Researcher: The target is a bacteriophage T5 Orf172 DNA-binding domain-containing protein from a Poribacteria bacterium, possibly just one domain of it. The binder is an 82-residue minibinder.

Target: MGCVYILENPAMPDLIKIGQTGGTAQVCADELYTTGVPLPFKIVHEYPCENHAQLGRAIHQKLAPHRYDQNREFFEYPADDAYQLLRDLEDRSYRRWTSHFLTRFKKKAETP

Starting binder: SNNGYGMSDEDFEEFLEELEEKYEEVKRGAARGNPSKSFAEILIELTKMLIKAFKEAKSDDYALLERAEKLLKQLKELKAAN

What is the site like?

Modeller: It centres on a helical face displaying target Tyr94, Trp97, Phe101 and Phe105, bordered by Arg104 and Lys108. Nearby lies a patch around Met1, Pro48 and Glu50. The binder's first two helices and adjoining loops cover both areas. Every complex here is modelled, and every binding outcome is a prediction, not a measurement.

Researcher: Take the mutation L50I. Binder Leu50, in helix 2, rests against target Phe105.

Modeller: It is predicted to be neutral. Isoleucine keeps that contact, probably because it is equally large and greasy. The starting design remains the parent.

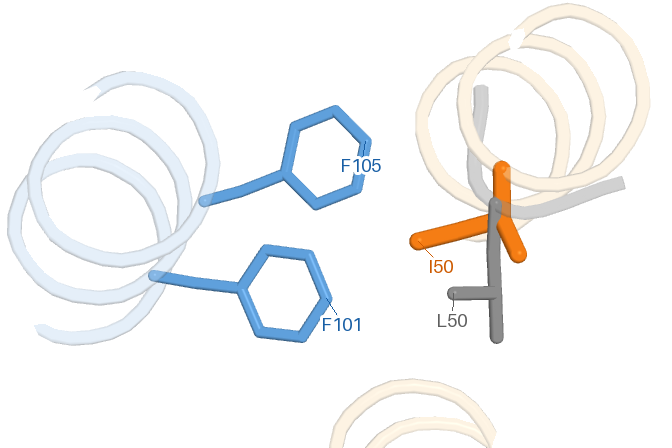
Binder L50I beside target Phe101 and Phe105, with the old side chain gray, the new one orange and target residues blue. Each close-up shows one of several predicted models, with close polar atoms joined by dashes; the text counts only contacts that most of the models share.

Researcher: What about R32K? In helix 1, Arg32 touches target Pro48, hydrogen-bonds to the Met1 backbone and forms a salt bridge with Glu46.

Modeller: That is a predicted gain, and this mutant becomes the parent. Lysine lies against target Met1 and Pro48 without either polar bond, so the contacts don't explain the improvement.

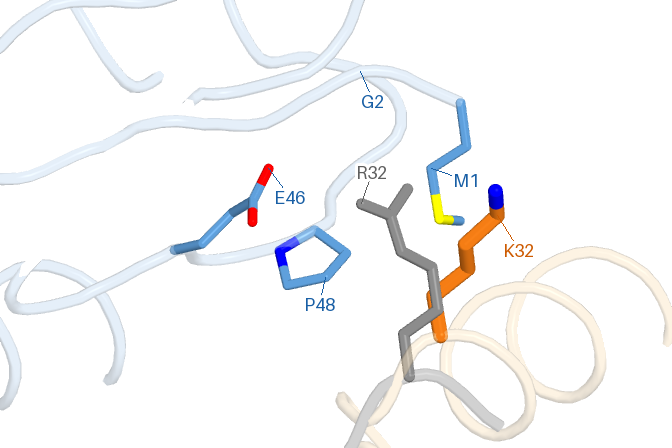
R32K with target Met1, Gly2, Glu46 and Pro48.

Researcher: Now S36N, I42R, M49E and D61N. Loop residue Ser36 grazes target Tyr94. In helix 2, Ile42 meets target Thr98, and Met49 meets Leu102 and Phe105. Asp61 has no lasting contact.

Modeller: The set is predicted to boost binding and is carried forward. Asn36 hydrogen-bonds to target Glu90 and leans on Tyr94, Arg42 adds target Arg95, and binder Glu25 hydrogen-bonds to Tyr94. Glu49 only brushes target Phe105, and Asn61 stays clear. The new hydrogen bonds may help, but no single mutation can take credit.

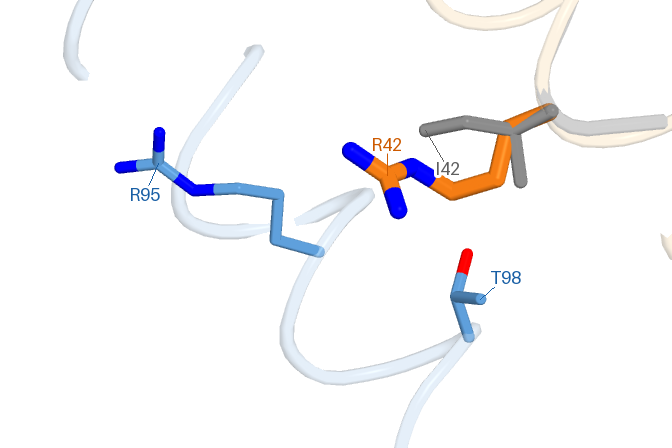
I42R with target Arg95 and Thr98.

Researcher: And A57K? Ala57, in helix 2, makes no consistent target contact.

Modeller: No change in affinity is expected. Lysine finds no partner either, so the parent stays.

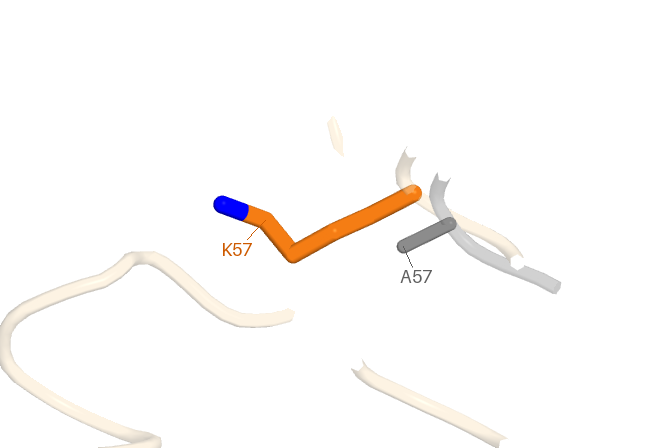
A57K, with no target residue close enough to draw.

Researcher: Consider Y5N, K22Y, R42K and L46F. Tyr5, in the opening loop, touches target Pro112, and Lys22 touches Trp97. Arg42 meets target Arg95 and Thr98, while Leu46 nestles among Trp97, Thr98, Phe101 and Leu102.

Modeller: This is a predicted loss. Asn5 gives up target Pro112 and Lys42 gives up Arg95, although Tyr22 adds Tyr94. Phe46 keeps leucine's partners, but its ring may fit less comfortably.

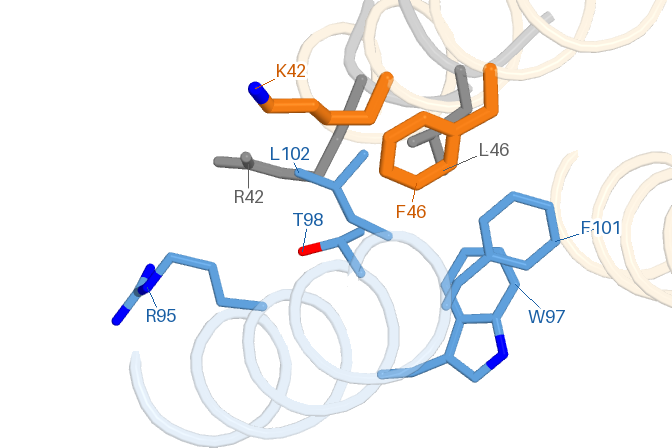
L46F and R42K with target Arg95, Trp97, Thr98, Phe101 and Leu102.

Researcher: How about M7I, L19F, K32S and F39L? Loop residue Met7 spans target Phe105, Lys108 and Ala109. Leu19 meets target Phe101, Lys32 meets Met1 and Pro48, and Phe39, in helix 2, meets Tyr94 and Trp97.

Modeller: They are expected to reduce affinity sharply. Phe19 adds target Trp97, but Ile7 keeps only Phe105, Ser32 only Pro48 and Leu39 only Tyr94. Shorter side chains probably leave gaps along the interface.

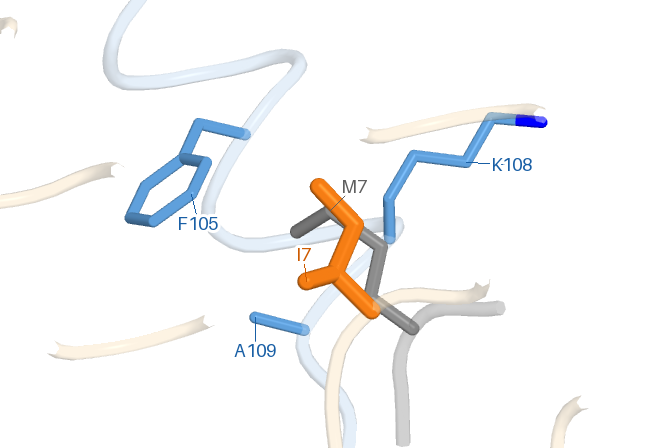
M7I with target Phe105, Lys108 and Ala109.

Researcher: Try E18Y, F39M, R42T and L46I. Glu18, in helix 1, touches target Phe101 and pairs with Arg104. The other three line the target helix from Tyr94 to Leu102.

Modeller: The predicted loss is large, and the complex cannot be modelled reliably. Removing a salt bridge while reshaping the central packing could be responsible, but there are no trustworthy contacts to check.

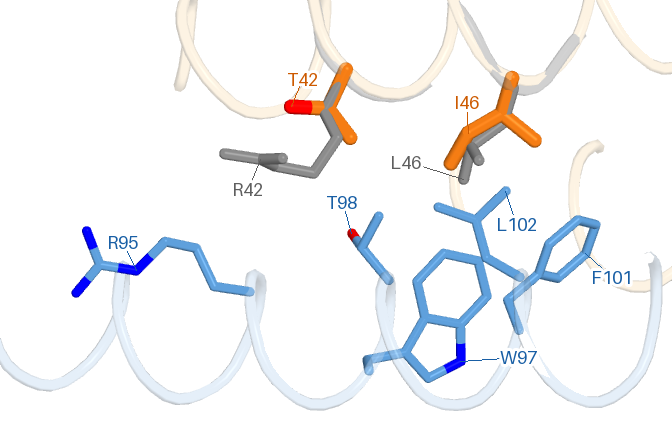
L46I and R42T overlaid on the parent's pose, with target Arg95, Trp97, Thr98, Phe101 and Leu102.

Researcher: What does I51V do? Ile51 is in helix 2, without regular target contact.

Modeller: Predicted binding is essentially unchanged. Valine also stays off the interface, where one methyl group seems to matter little.

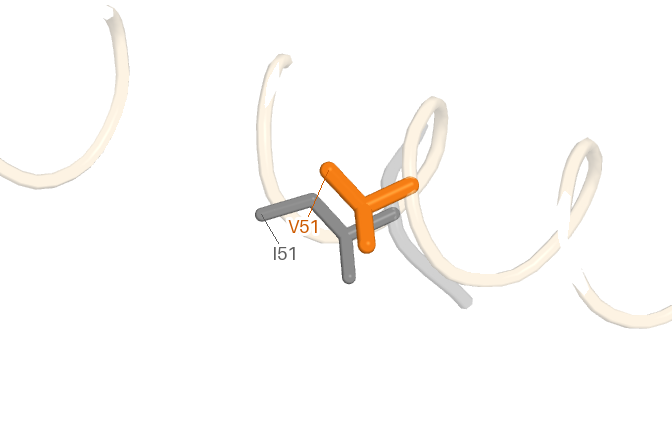
I51V, with no target residue near enough to show.

Researcher: Take M7W, E18D, F39L and E49W. Met7 covers target Phe105, Lys108 and Ala109, Glu18 pairs with Arg104, Phe39 meets Tyr94 and Trp97, and Glu49 skims Phe105.

Modeller: The combination is predicted to be deleterious. Trp7 and Asp18 preserve their contacts, and Trp49 reaches target Leu102 and Phe105. However, binder Leu39 and Leu46 both lose target Trp97, which may outweigh the added packing.

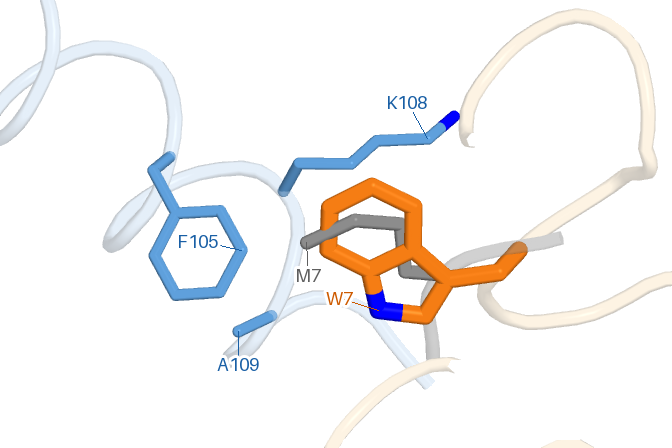
M7W with target Phe105, Lys108 and Ala109.

Researcher: And G6W, F15D, K22F and L46Y? Gly6 skirts the target's tail. Phe15, in helix 1, sits among target Phe101, Arg104, Phe105 and Lys108. Lys22 touches target Trp97, and Leu46 spans Trp97 to Leu102.

Modeller: These are predicted to diminish binding greatly, and no dependable arrangement emerges. Burying charged aspartate against aromatic rings is a plausible cost, as is crowding by the larger side chains.

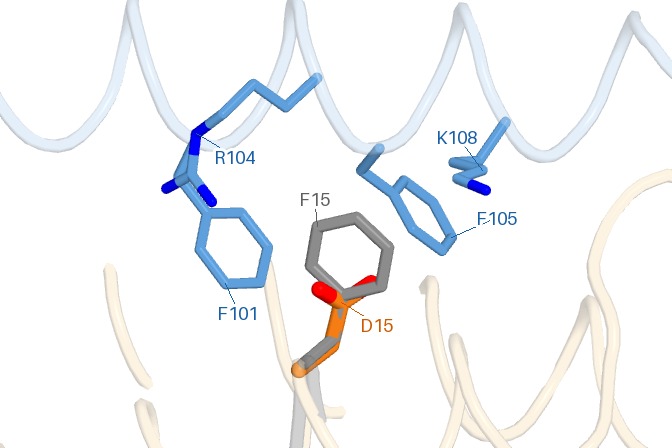
F15D overlaid on the parent's pose, with target Phe101, Arg104, Phe105 and Lys108.

Researcher: Now Y5I, D11R, L19F and E49M. Asp11, in helix 1, forms a salt bridge with target Lys108. Tyr5 touches target Pro112, Leu19 touches Phe101, and Glu49 grazes Phe105.

Modeller: Affinity is expected to fall. Phe19 adds target Trp97 and Met49 regains Leu102, but Ile5 loses contact. Arg11 hydrogen-bonds to the target Arg104 backbone, yet puts a positive charge beside Lys108, probably a poor trade.

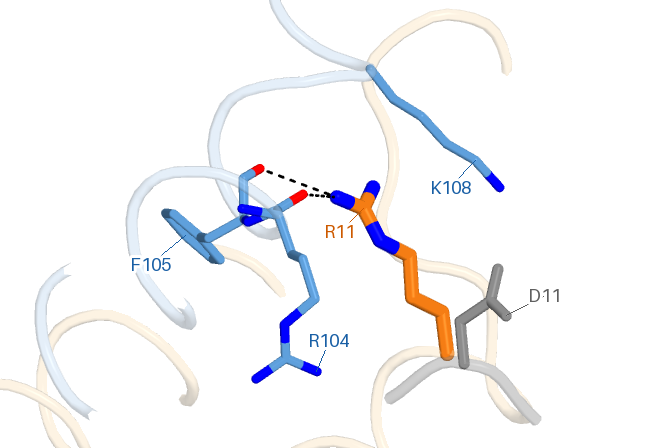
D11R with target Arg104, Phe105 and Lys108.

Researcher: What about F15Q, E18R, F39V and L50I? Phe15 and Leu50 share target Phe105, Glu18 pairs with Arg104, and Phe39 meets Tyr94 and Trp97.

Modeller: That gives a large predicted loss. Gln15 retains only target Phe101, Val39 loses Trp97, and Arg18 faces the like charge of Arg104. Ile50 adds target Phe101 and was neutral alone, so thinner packing and repulsion are likelier causes.

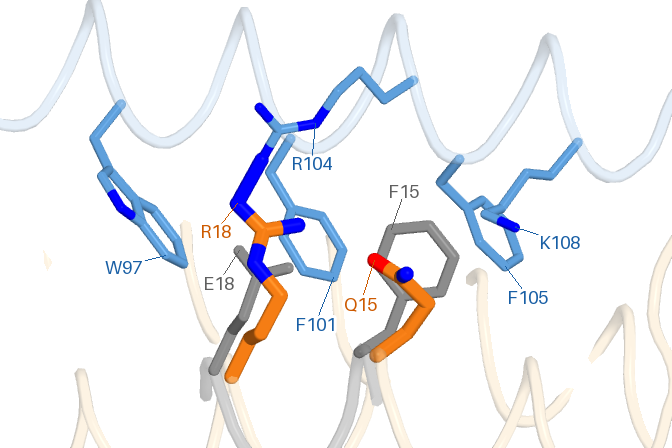
F15Q and E18R with target Trp97, Phe101, Arg104, Phe105 and Lys108.

Researcher: Consider D11T, F15W, N36S and R42E. Asp11 pairs with target Lys108, Phe15 lies against Phe101 and Phe105, Asn36 bonds to Glu90, and Arg42 meets Arg95 and Thr98.

Modeller: The mutant is predicted to be strongly deleterious. Thr11 loses the salt bridge and Ser36 the hydrogen bond, though binder Asn34 picks up target Glu90. Trp15 and Glu42 keep their partners, with Glu42 now hydrogen-bonding to target Thr98. The lost charge pair and tryptophan's bulk may contribute, but the contacts hardly explain so large a drop.

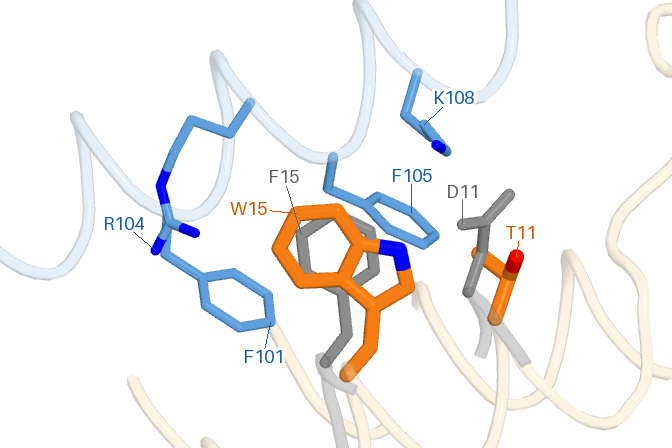
F15W and D11T with target Phe101, Arg104, Phe105 and Lys108.

Researcher: How do Y5S, E25H, K32M and N61D fare? Tyr5 touches target Pro112. Glu25, in helix 1, lies by target Glu50 and bonds to Tyr94. Lys32 meets target Met1 and Pro48, while Asn61 is off the interface.

Modeller: They are predicted to diminish binding. Ser5 loses target Pro112, His25 the Tyr94 bond and Met32 the Met1 contact. Binder Lys22 replaces Arg28 in pairing with target Glu50, and binder Asn34 loses its backbone bond to Pro48. This patch may be held more loosely overall.

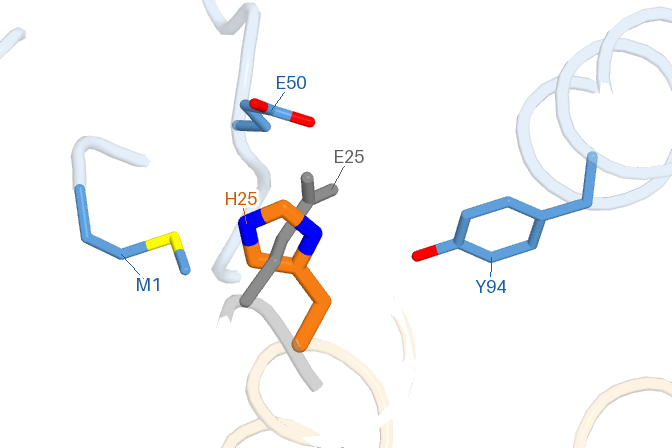
E25H with target Met1, Glu50 and Tyr94.

Researcher: Try G29L, P35F, A53K and A68S. Gly29, in helix 1, just brushes target Met1, and Ala53, in helix 2, touches Phe105. Pro35 in the loop and Ala68 in helix 3 have no stable contacts.

Modeller: These are expected to enhance affinity, making this mutant the parent. Leu29 settles against target Met1, Pro48, Cys49 and Glu50. Lys53 keeps target Phe105, while Phe35 and Ser68 remain unengaged. Leucine plausibly fills empty space and steadies the helix better than glycine, though its effect is not isolated.

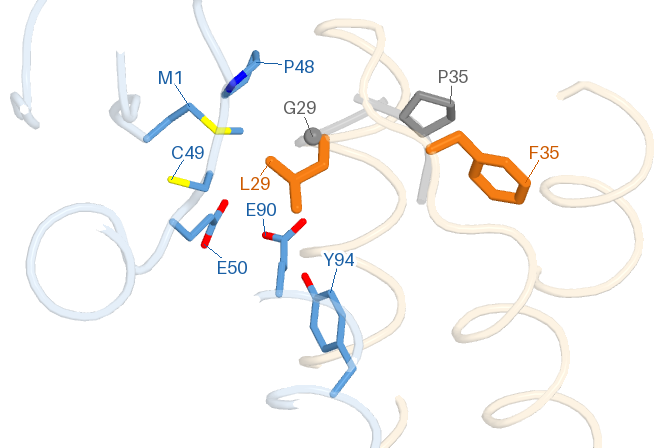
G29L and P35F with target Met1, Pro48, Cys49, Glu50, Glu90 and Tyr94.

Researcher: And G6L, F15L, E25S and N34V? Gly6 skims target Lys108 and Ala109, and Phe15 meets Phe101, Arg104, Phe105 and Lys108. Glu25 bonds to target Tyr94 near the like-charged Glu50. Loop residue Asn34 bonds to target Tyr47 and Pro48.

Modeller: The result is predicted to be neutral, so the parent stands. Leu6 makes no contact, Leu15 loses only target Arg104, and Val34 keeps its packing without hydrogen bonds. Ser25 bonds to target Glu50 instead of Tyr94, and binder Glu14 pairs with Lys108. These changes may cancel out.

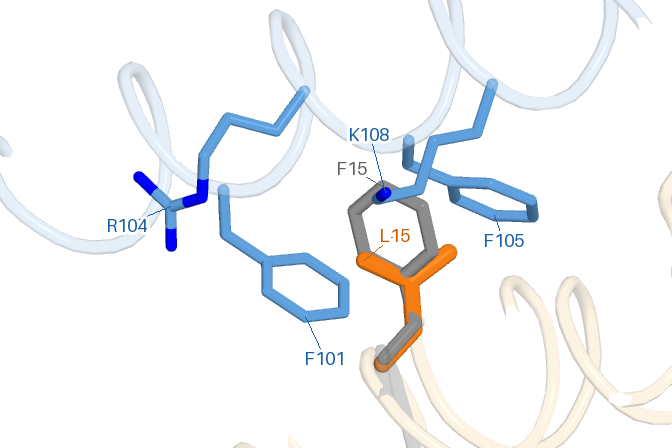
F15L with target Phe101, Arg104, Phe105 and Lys108.

Researcher: Take D11F, F15Y, R28W and L46I. Asp11 and Arg28 form salt bridges with target Lys108 and Glu50 respectively. Phe15 also touches Lys108, and Leu46 meets target Trp97, Phe101 and Leu102.

Modeller: Here there is a predicted loss. Phe11 spreads onto target Phe105 and Ala109, and Trp28 onto Met1, but both salt bridges vanish. Tyr15 loses target Lys108 and Ile46 loses Trp97. The extra aromatic surface apparently cannot compensate.

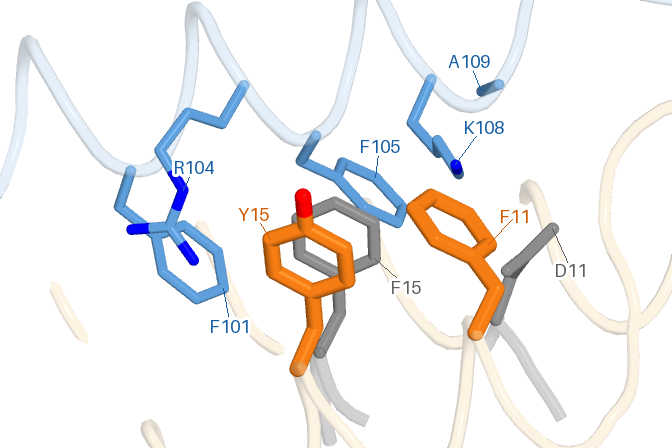
F15Y and D11F with target Phe101, Arg104, Phe105, Lys108 and Ala109.

Researcher: What about F15L, E25P, R42K and K53L? Phe15 and Lys53 both touch target Phe105, Glu25 bonds to Tyr94, and Arg42 meets Thr98.

Modeller: Affinity is expected to hold steady, and the parent is kept. Leu15 and Lys42 preserve their contacts, Leu53 adds target Ala109, and Pro25 loses the Tyr94 bond. Binder Lys22 takes over target Glu50 from Arg28, and binder Glu14 pairs with Lys108. Leucine again seems an adequate hydrophobic substitute at 15.

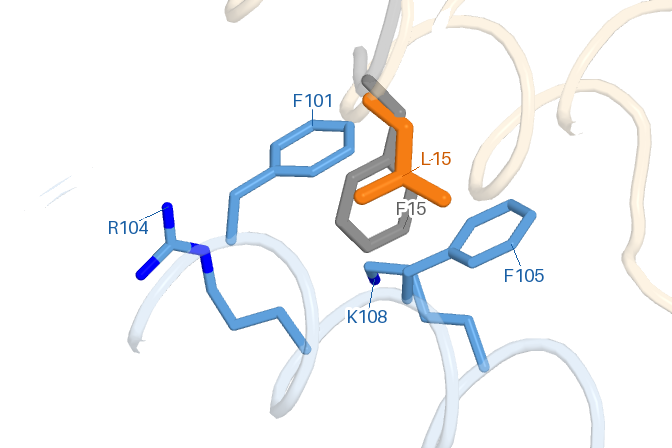
F15L beside target Phe101, Arg104, Phe105 and Lys108.

Researcher: Consider D11Y, F15N, R42K and L43A. Asp11 pairs with target Lys108, Phe15 lies against Phe101 and Phe105, Arg42 meets Thr98, and Leu43 meets Trp97.

Modeller: The set is expected to reduce affinity. Lys42 keeps its contact, but Tyr11 loses the salt bridge, Asn15 retains only target Phe101, and Ala43 falls short of Trp97. Although binder Glu18 now bonds to Trp97, the aromatic face is probably too thinly covered.

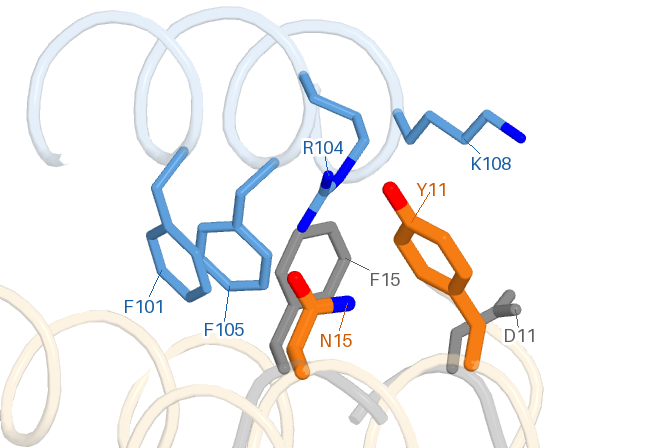
F15N and D11Y with target Phe101, Arg104, Phe105 and Lys108.

Researcher: Which design is best overall?

Modeller: The one carrying G29L, R32K, P35F, S36N, I42R, M49E, A53K, D61N and A68S. It shows a large predicted gain over the start, with a confidently modelled interface.

Final binder: SNNGYGMSDEDFEEFLEELEEKYEEVKRLAAKGNFNKSFAERLIELTKELIKKFKEAKSDNYALLERSEKLLKQLKELKAAN

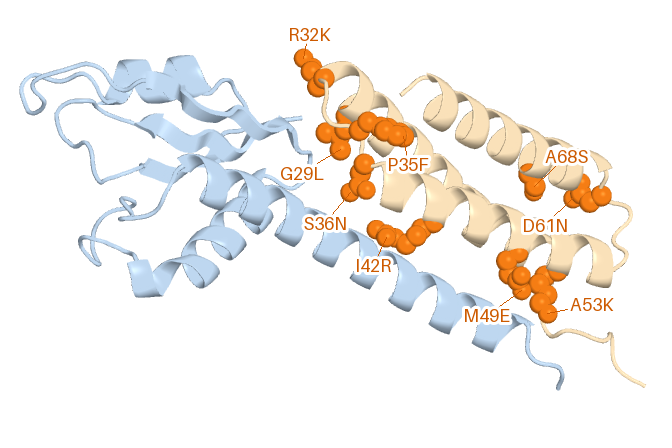
The final complex, with the target pale blue, the binder pale orange and side chains that differ from the start as orange spheres.

Researcher: What does this target want from a binder?

Modeller: The predictions favor close hydrophobic cover of its aromatic face: phenylalanine or leucine at binder position 15, phenylalanine at 39, leucine at 19, 43 and 46, leucine or isoleucine at 50, and methionine at 7. Around that, they favor binder Asp11 and Glu18 opposite target Lys108 and Arg104, and a positive side chain near target Glu50. Binder Leu29 and Lys32 suit the Pro48 patch, and arginine or lysine suits position 42.

They disfavor removing or reversing the acidic charges at 11 and 18, putting polar or larger residues at 15, and replacing Phe39 or Leu46. Most of these lessons come from grouped mutations, so each position's share remains uncertain.